Design review of a minibinder against an Rrf2 family regulator

The starting design was a helical minibinder of 74 residues, set mainly by its second helix against a largely hydrophobic surface of an Rrf2 family transcriptional regulator from a Chloroflexota bacterium. Every structure and every verdict on binding here came from computed predictions, not from measurement.

Target sequence: MNLSLTKTGDYVVRAALSLALMHPRAGYLKIREVAAQMDLPIRYTPQILRMLAKAGLAESRAGRDGGYRLTRDPADISLLQVVEAGEGELYVGRCTISRGLCHLADICALHTTLEDAMLAFRETLEAASLADVATGAPLLAN

Starting binder sequence: SFDEIIIKELKEIEKKGKTPNAFFQLVFLAFLAIALHKRGFVSEKIVKKVLPVLKKYNEKFYKFMKKKFKELNS

Folding the sequences together gives this model.
Amino acid sequence: MNLSLTKTGDYVVRAALSLALMHPRAGYLKIREVAAQMDLPIRYTPQILRMLAKAGLAESRAGRDGGYRLTRDPADISLLQVVEAGEGELYVGRCTISRGLCHLADICALHTTLEDAMLAFRETLEAASLADVATGAPLLAN
Amino acid sequence: SFDEIIIKELKEIEKKGKTPNAFFQLVFLAFLAIALHKRGFVSEKIVKKVLPVLKKYNEKFYKFMKKKFKELNS
Repeated sequence: MNLSLTKTGDYVVRAALSLALMHPRAGYLKIREVAAQMDLPIRYTPQILRMLAKAGLAESRAGRDGGYRLTRDPADISLLQVVEAGEGELYVGRCTISRGLCHLADICALHTTLEDAMLAFRETLEAASLADVATGAPLLAN
Repeated sequence: SFDEIIIKELKEIEKKGKTPNAFFQLVFLAFLAIALHKRGFVSEKIVKKVLPVLKKYNEKFYKFMKKKFKELNS
């Protein structure tokens, strides 16, 4: 059973955490700084940051003083918004996390149980903010 | 058994270290364990083994979730 985010989803969460740790910052965080801070592959980091920007969670600025930053306070960004920026919409029937649950899904009597677990997971991510994870997380910040 | 499946998954997650991916897997596993227990497929003992592990990954997020766990695990 494997309940994993995709590699892209994991990197998107890491990039968002990097930007959240530097908020509010007078300037922008460089792509190389984001990659170094959260151990991201430097060659994928521009794509990952563009995904956050496309979702409206980050903004870019060109030039030598440019880079990326959050569009709003991390307390106003739900963890669900960040995860969905990388994974697409999370709901029953479209969850990439269910790879490890395919075994359980072969048991038809468990369909409602899997739905309840996914809804609770999604609700929890929606209720939590990026700030909640950024300030208390040993996740790669150590 | 489902008890054995949940414990196996918990061990696999712990092997991955403290990454965002491992953390989200653990959060989902916790909700799955609670949902399975509620329907009689998994013992309460297994839920009690999974929930405290969340605290080791992110204490502040675990505290946020603790209230939701109480509502689901009466």

In the middle of that helix, the binder's Phe24, Val27, Phe28 and Phe31 gathered around target Phe121. At its start, Pro20, Asn21 and Phe23 met the target's N-terminal region and C-terminal loop, while at its far end Arg39 formed a salt bridge with target Asp116. The binder's fourth helix added Phe61, Phe64 and Met65 around target Thr124. All mutations were in the binder, and each trial was compared with the reference, the best design up to that point.

Trial 1 introduced Pro20→Ile/Val27→Leu/Leu36→Phe, a form predicted to perform better against the target than the starting design. Ile20 kept target Val13 and Arg14, added Leu17 and exchanged Leu140 for Leu139. Leu27 stayed on target Phe121, and Phe36 reached target Leu110 and Leu114 as well as Thr113. The larger side chains probably covered more hydrophobic surface, though this trial could not divide the credit. All three were carried forward.

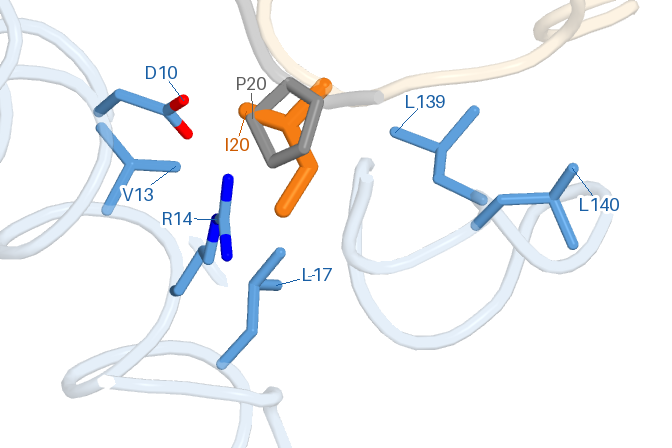
Pro20→Ile near target Val13, Arg14, Leu17 and Leu139, with the old side chain gray, the new one orange and target residues blue. Dashes in these pictures mark polar contacts in a single prediction; the description keeps to bonds found in a majority of the models.

In trial 2, under Asn21→Phe/Phe31→Tyr, interaction with the target was predicted to be disfavoured. Tyr31 kept the old ring's contacts and added a hydrogen bond to target Thr124. Phe21, however, gave up the asparagine's hydrogen bond to the backbone of target Leu5 and lay against Ser4 and Asp10, while binder Gln25 lost its bond to target Ser4. A bulky nonpolar ring may have suited that polar spot poorly.

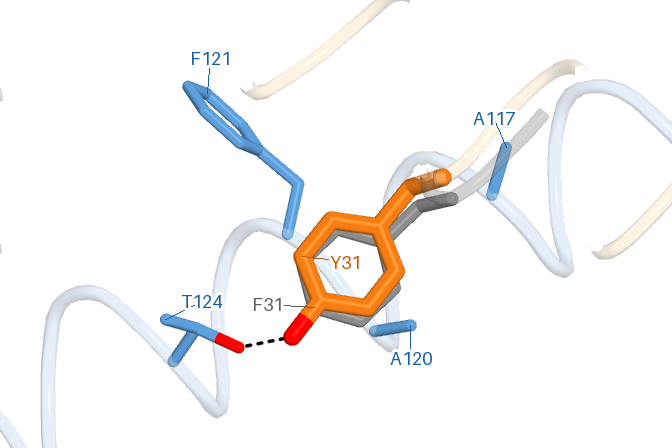
Phe31→Tyr with target Ala117, Ala120, Phe121 and Thr124.

In trial 3, the binder carrying Lys60→Met showed about the same predicted affinity as the reference. Methionine still rested on target Asp132 but, being uncharged, could not keep the lysine's salt bridge. That loss had no evident cost in this design, and the reference stood.

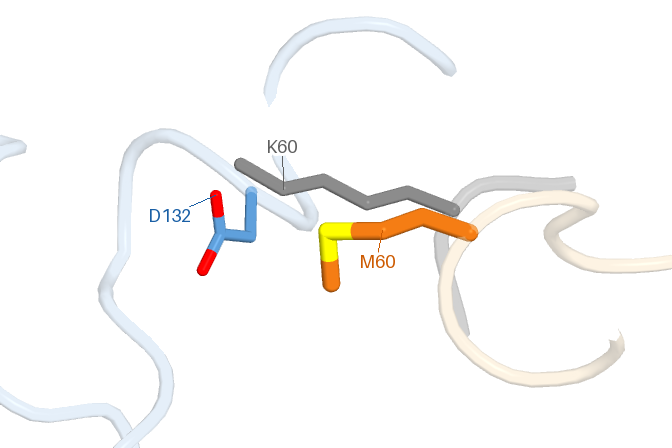
Lys60→Met beside target Asp132.

The Phe23→Val variant of trial 4 was expected to leave the binder far less able to bind. The phenylalanine had lain against Leu139 in the target's C-terminal loop, which the shorter valine only grazed. The backbone hydrogen bond between binder Lys18 and target Leu140 also disappeared, suggesting that the ring helped hold this loop against the binder.

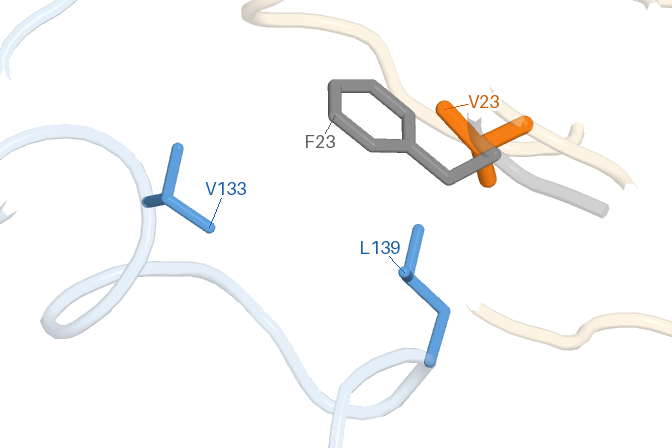
Phe23→Val with target Val133 and Leu139.

Trial 5, with Phe2→Met/Leu32→His, gave a weaker predicted hit than the reference. Met2 did not maintain the phenylalanine's contact with target Leu110. His32 kept target Ala117 and added Met1, but placed a polar ring in nonpolar surroundings. Hydrogen bonds to target Ser4 and Leu5 were lost elsewhere, and either mutation could have been responsible.

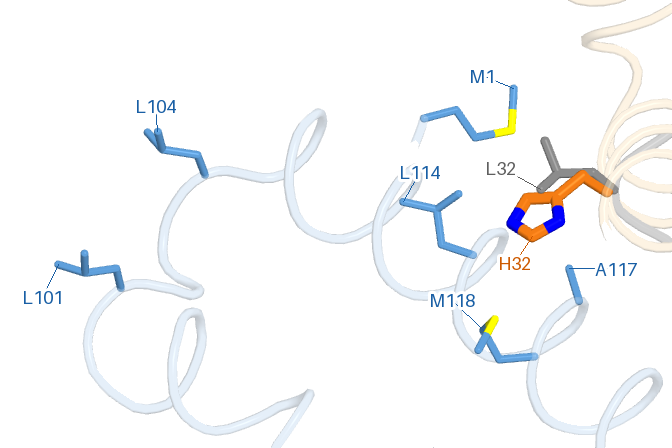
Leu32→His among target Met1, Leu114, Ala117 and Met118.

In trial 6, the Phe61→Ser form was computed to perform far worse against the target than the reference. The ring had spanned target Thr124, Ala128 and Val133, whereas the small, polar serine found no lasting partner. Hydrophobic bulk on the fourth helix therefore appeared to be a substantial part of the interface.

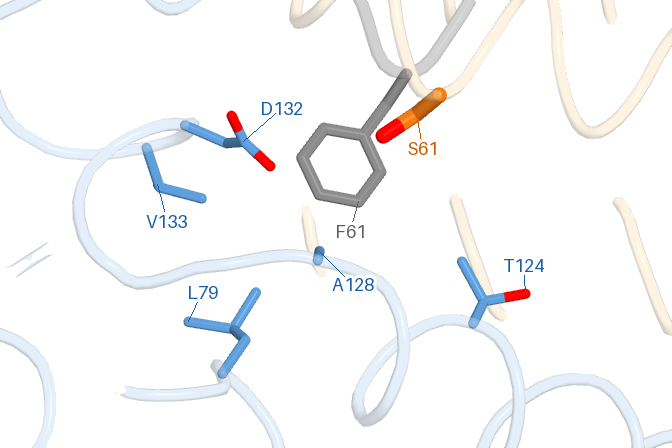
Phe61→Ser with target Leu79, Thr124, Ala128 and Val133.

Under Leu32→His/Phe36→Trp/Arg39→Lys, in trial 7, the modelled interaction was strongly disfavoured. In the reference, these positions covered the target helix from Leu110 to Ala117 and supplied the salt bridge to Asp116. The variant could not be placed reliably on the target, so its contacts offered no explanation and no single mutation could be blamed.

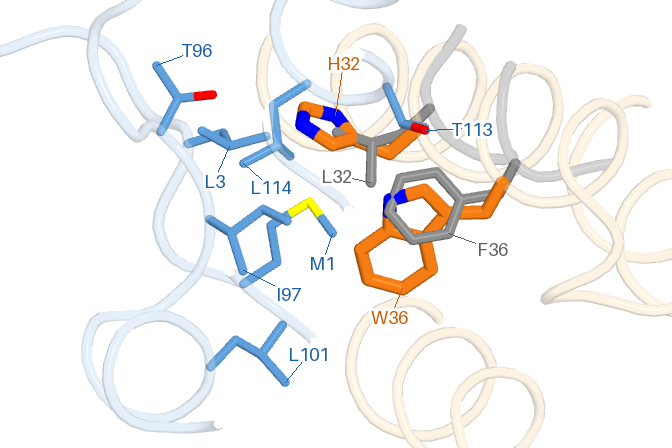
Phe36→Trp and Leu32→His with target Met1, Leu3, Thr113 and Leu114.

In trial 8, the binder carrying Asn21→Ser/Phe31→Tyr showed a gain in predicted affinity over the reference. Tyr31 again formed a hydrogen bond to target Thr124. Ser21 gave up target Ser4 and Leu5 and merely brushed Asp10, but binder Gln25 kept its bond to target Ser4. Since this design differed from that of trial 2 only at position 21, serine was favoured over phenylalanine there, perhaps because it avoided crowding. Both mutations entered the reference.

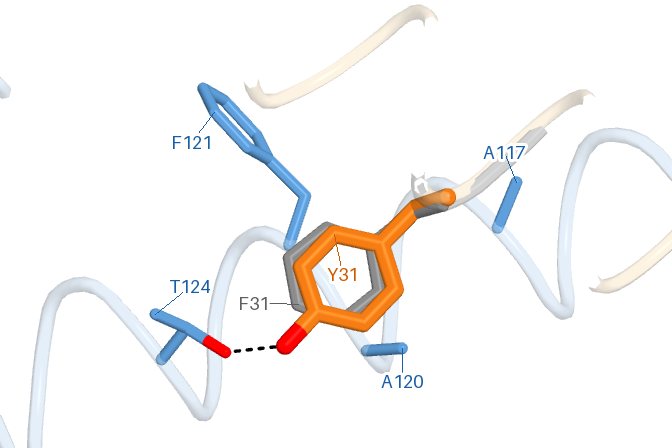
Phe31→Tyr beside target Ala117, Ala120, Phe121 and Thr124.

Trial 9 made Thr19→Ser, which was predicted to leave the binder much less able to bind. Both residues touched target Asn142, but with serine the neighbouring Ile20 lost its backbone hydrogen bond to target Leu140. Threonine's branched side chain may have steadied the binder loop, although the contact changes were modest for so large an effect.

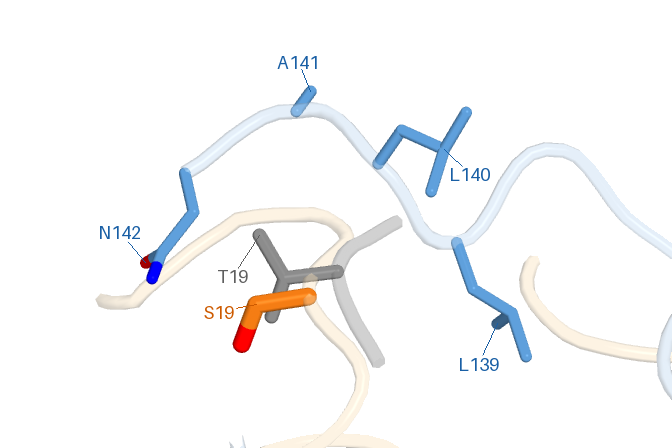
Thr19→Ser with target Leu139, Leu140, Ala141 and Asn142.

Trial 10 applied Lys60→Met to the updated reference and gave a far weaker predicted hit. As in trial 3, methionine touched target Asp132 without a salt bridge, and this time binder Phe61 also lost contact with that aspartate. The contacts did not fully explain the contrast, but a mutation tolerated in one design had proved costly in a close relative.

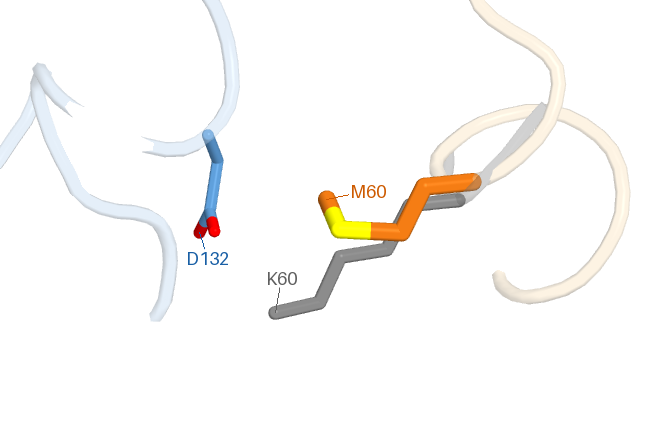
Lys60→Met next to target Asp132.

The Ile7→Leu form in trial 11 was predicted to perform on a par with the reference. Neither side chain at this position in the first helix made a persistent contact with the target, consistent with a conservative exchange away from the interface. Ile7 was retained.

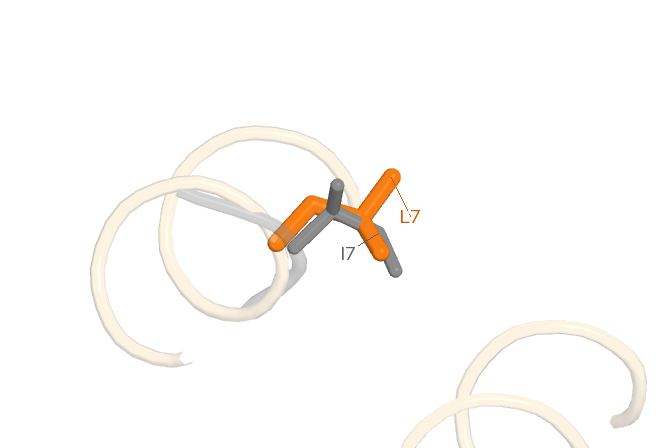
Ile7→Leu, with no target residue near enough to be drawn.

Under Leu27→Val, in trial 12, interaction with the target was expected to be heavily disfavoured. This reversal isolated one mutation from trial 1 and showed that leucine mattered in the current design. Valine still touched target Phe121, but binder Lys60 and Phe61 lost packing against target Asp132, and Phe61 against Val133 too. The longer leucine may thus have helped seat the fourth helix.

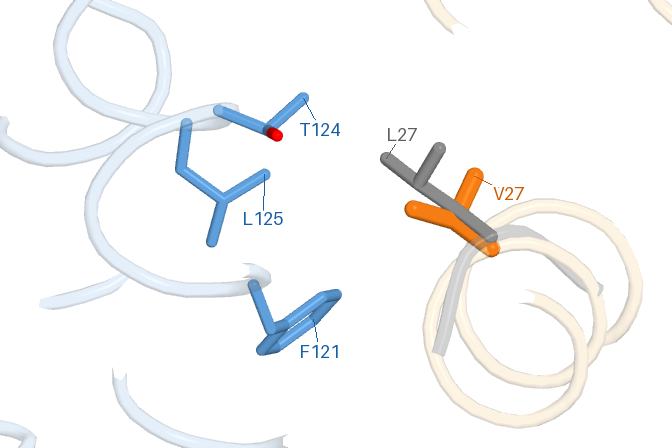
Leu27→Val with target Phe121, Thr124 and Leu125.

In trial 13, the binder carrying Thr19→Ser/Tyr31→Phe/Lys60→Met showed a loss of predicted affinity relative to the reference. The tyrosine's hydrogen bond to target Thr124 and the lysine's salt bridge to target Asp132 were gone, as were the backbone bonds from binder Lys18 and Ile20 to target Leu140. Yet the decline was smaller than for Thr19→Ser or Lys60→Met alone, so the effects did not appear simply to add.

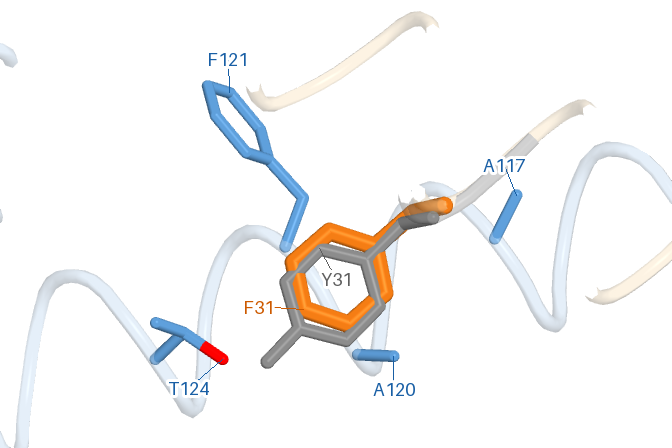
Tyr31→Phe with target Ala117, Ala120, Phe121 and Thr124.

The Thr19→Ser/Tyr31→Phe/Asn58→Ser variant of trial 14 was modelled as less able to bind. Ser19 traded target Asn142 for a glancing contact with Leu139, and the bonds to target Thr124 and Leu140 again disappeared. The shorter Ser58 also lacked the asparagine's hydrogen bond to the backbone of target Asp132. Any of these losses could have contributed.

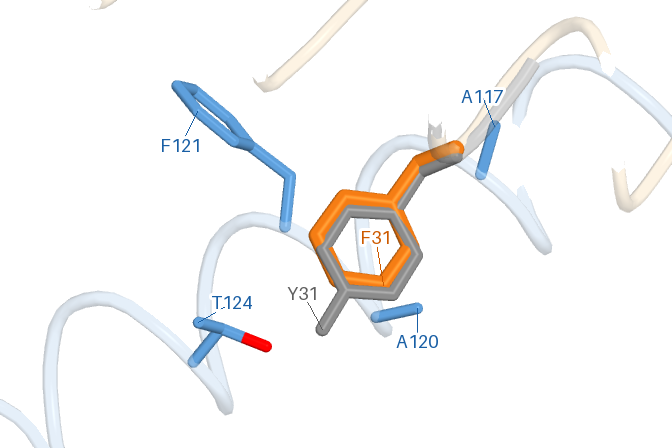
Tyr31→Phe alongside target Ala117, Ala120, Phe121 and Thr124.

Trial 15, with Ile20→Trp/Phe28→Ile/Tyr31→Ser, produced a much weaker predicted hit than the reference. Trp20 made new contacts along the target's C-terminal loop, but the backbone pairing shifted from target Leu140 to Ala141, and binder Phe23 came off target Leu139. Ile28 lost target Ala117 and Met118 while picking up Ser4 and Ile97, and Ser31 lost target Thr124. The new contacts probably could not repay a rearranged loop and the removal of two central rings.

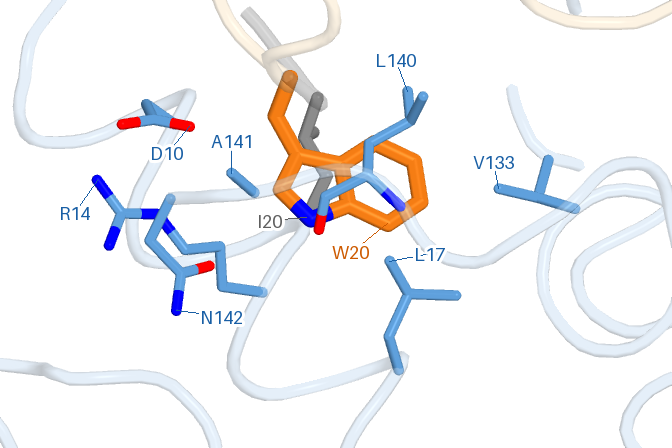
Ile20→Trp among target Arg14, Leu17, Val133, Leu140, Ala141 and Asn142.

In trial 16, the Tyr31→Arg form was predicted to perform better against the target than the reference. Arginine gave up target Ala117 and the hydrogen bond to Thr124, but stayed against Ala120 and Phe121 and formed a salt bridge with Glu123. Its aliphatic stem apparently replaced enough of the ring's packing while its charged tip reached the acid. Binder Phe41 and Phe64 also gained contacts with target Thr113 and Ala127, respectively. Arg31 was carried forward.

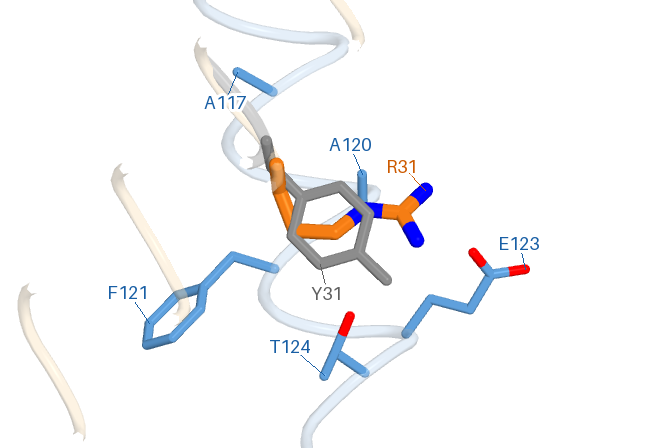
Tyr31→Arg with target Ala120, Phe121, Glu123 and Thr124.

Under Ser21→Asn/Arg31→Phe/Phe61→Ile, in trial 17, the computed interaction was strongly disfavoured. Asn21 recovered its bond to the backbone of target Leu5, but Phe31 could not pair with target Glu123. Ile61 only skimmed target Ala128 and Asp132 and no longer reached Leu79 or Val133. These losses agreed with trials 16 and 6, though their separate costs here were unknown.

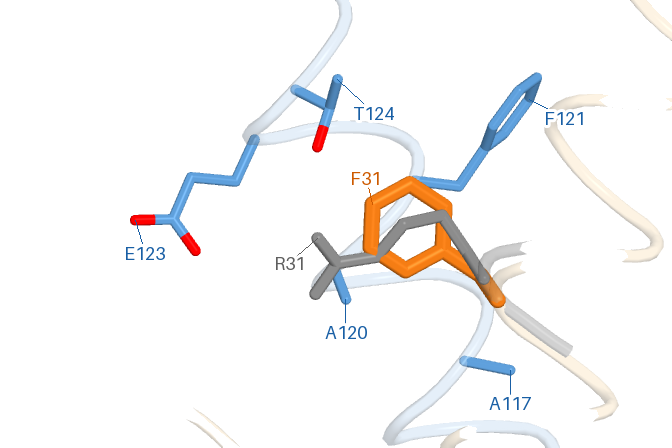
Arg31→Phe with target Ala120, Phe121, Glu123 and Thr124.

The best design overall came from trial 16 and differed from the start by Pro20→Ile/Asn21→Ser/Val27→Leu/Phe31→Arg/Leu36→Phe. It was predicted to bind far better than the starting design, and its interface was modelled with confidence.

Final binder sequence: SFDEIIIKELKEIEKKGKTISAFFQLLFLARLAIAFHKRGFVSEKIVKKVLPVLKKYNEKFYKFMKKKFKELNS

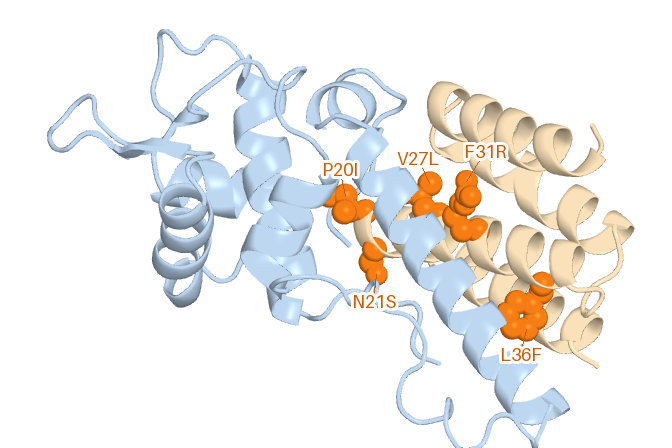
The whole final complex, with the target pale blue, the binder pale orange and side chains that differ from the start as orange spheres.

The predictions favoured a binder with large hydrophobic side chains along its second helix, supported by its fourth. Single mutations gave the clearest case for Phe23 against target Leu139, Leu27 against target Phe121, and Phe61 against target Ala128 and Val133. Binder Ile20, Phe28, Leu32 and Phe36 extended this surface but were changed only in combinations, and the central Phe24 was never varied.

Around that surface, the predictions favoured positive charges facing the target's acids: Arg31 at Glu123, Lys60 at Asp132 in the later design tested, and, on less direct evidence, Arg39 at Asp116. They also preferred threonine at binder position 19, beside the backbone pairing with target Leu140, and a small serine over an aromatic ring at position 21. The changes to avoid, on this computed evidence, were shrinking the hydrophobic side chains at binder positions 23, 27 and 61, removing those salt bridges, and disturbing the hold on the target's C-terminal loop.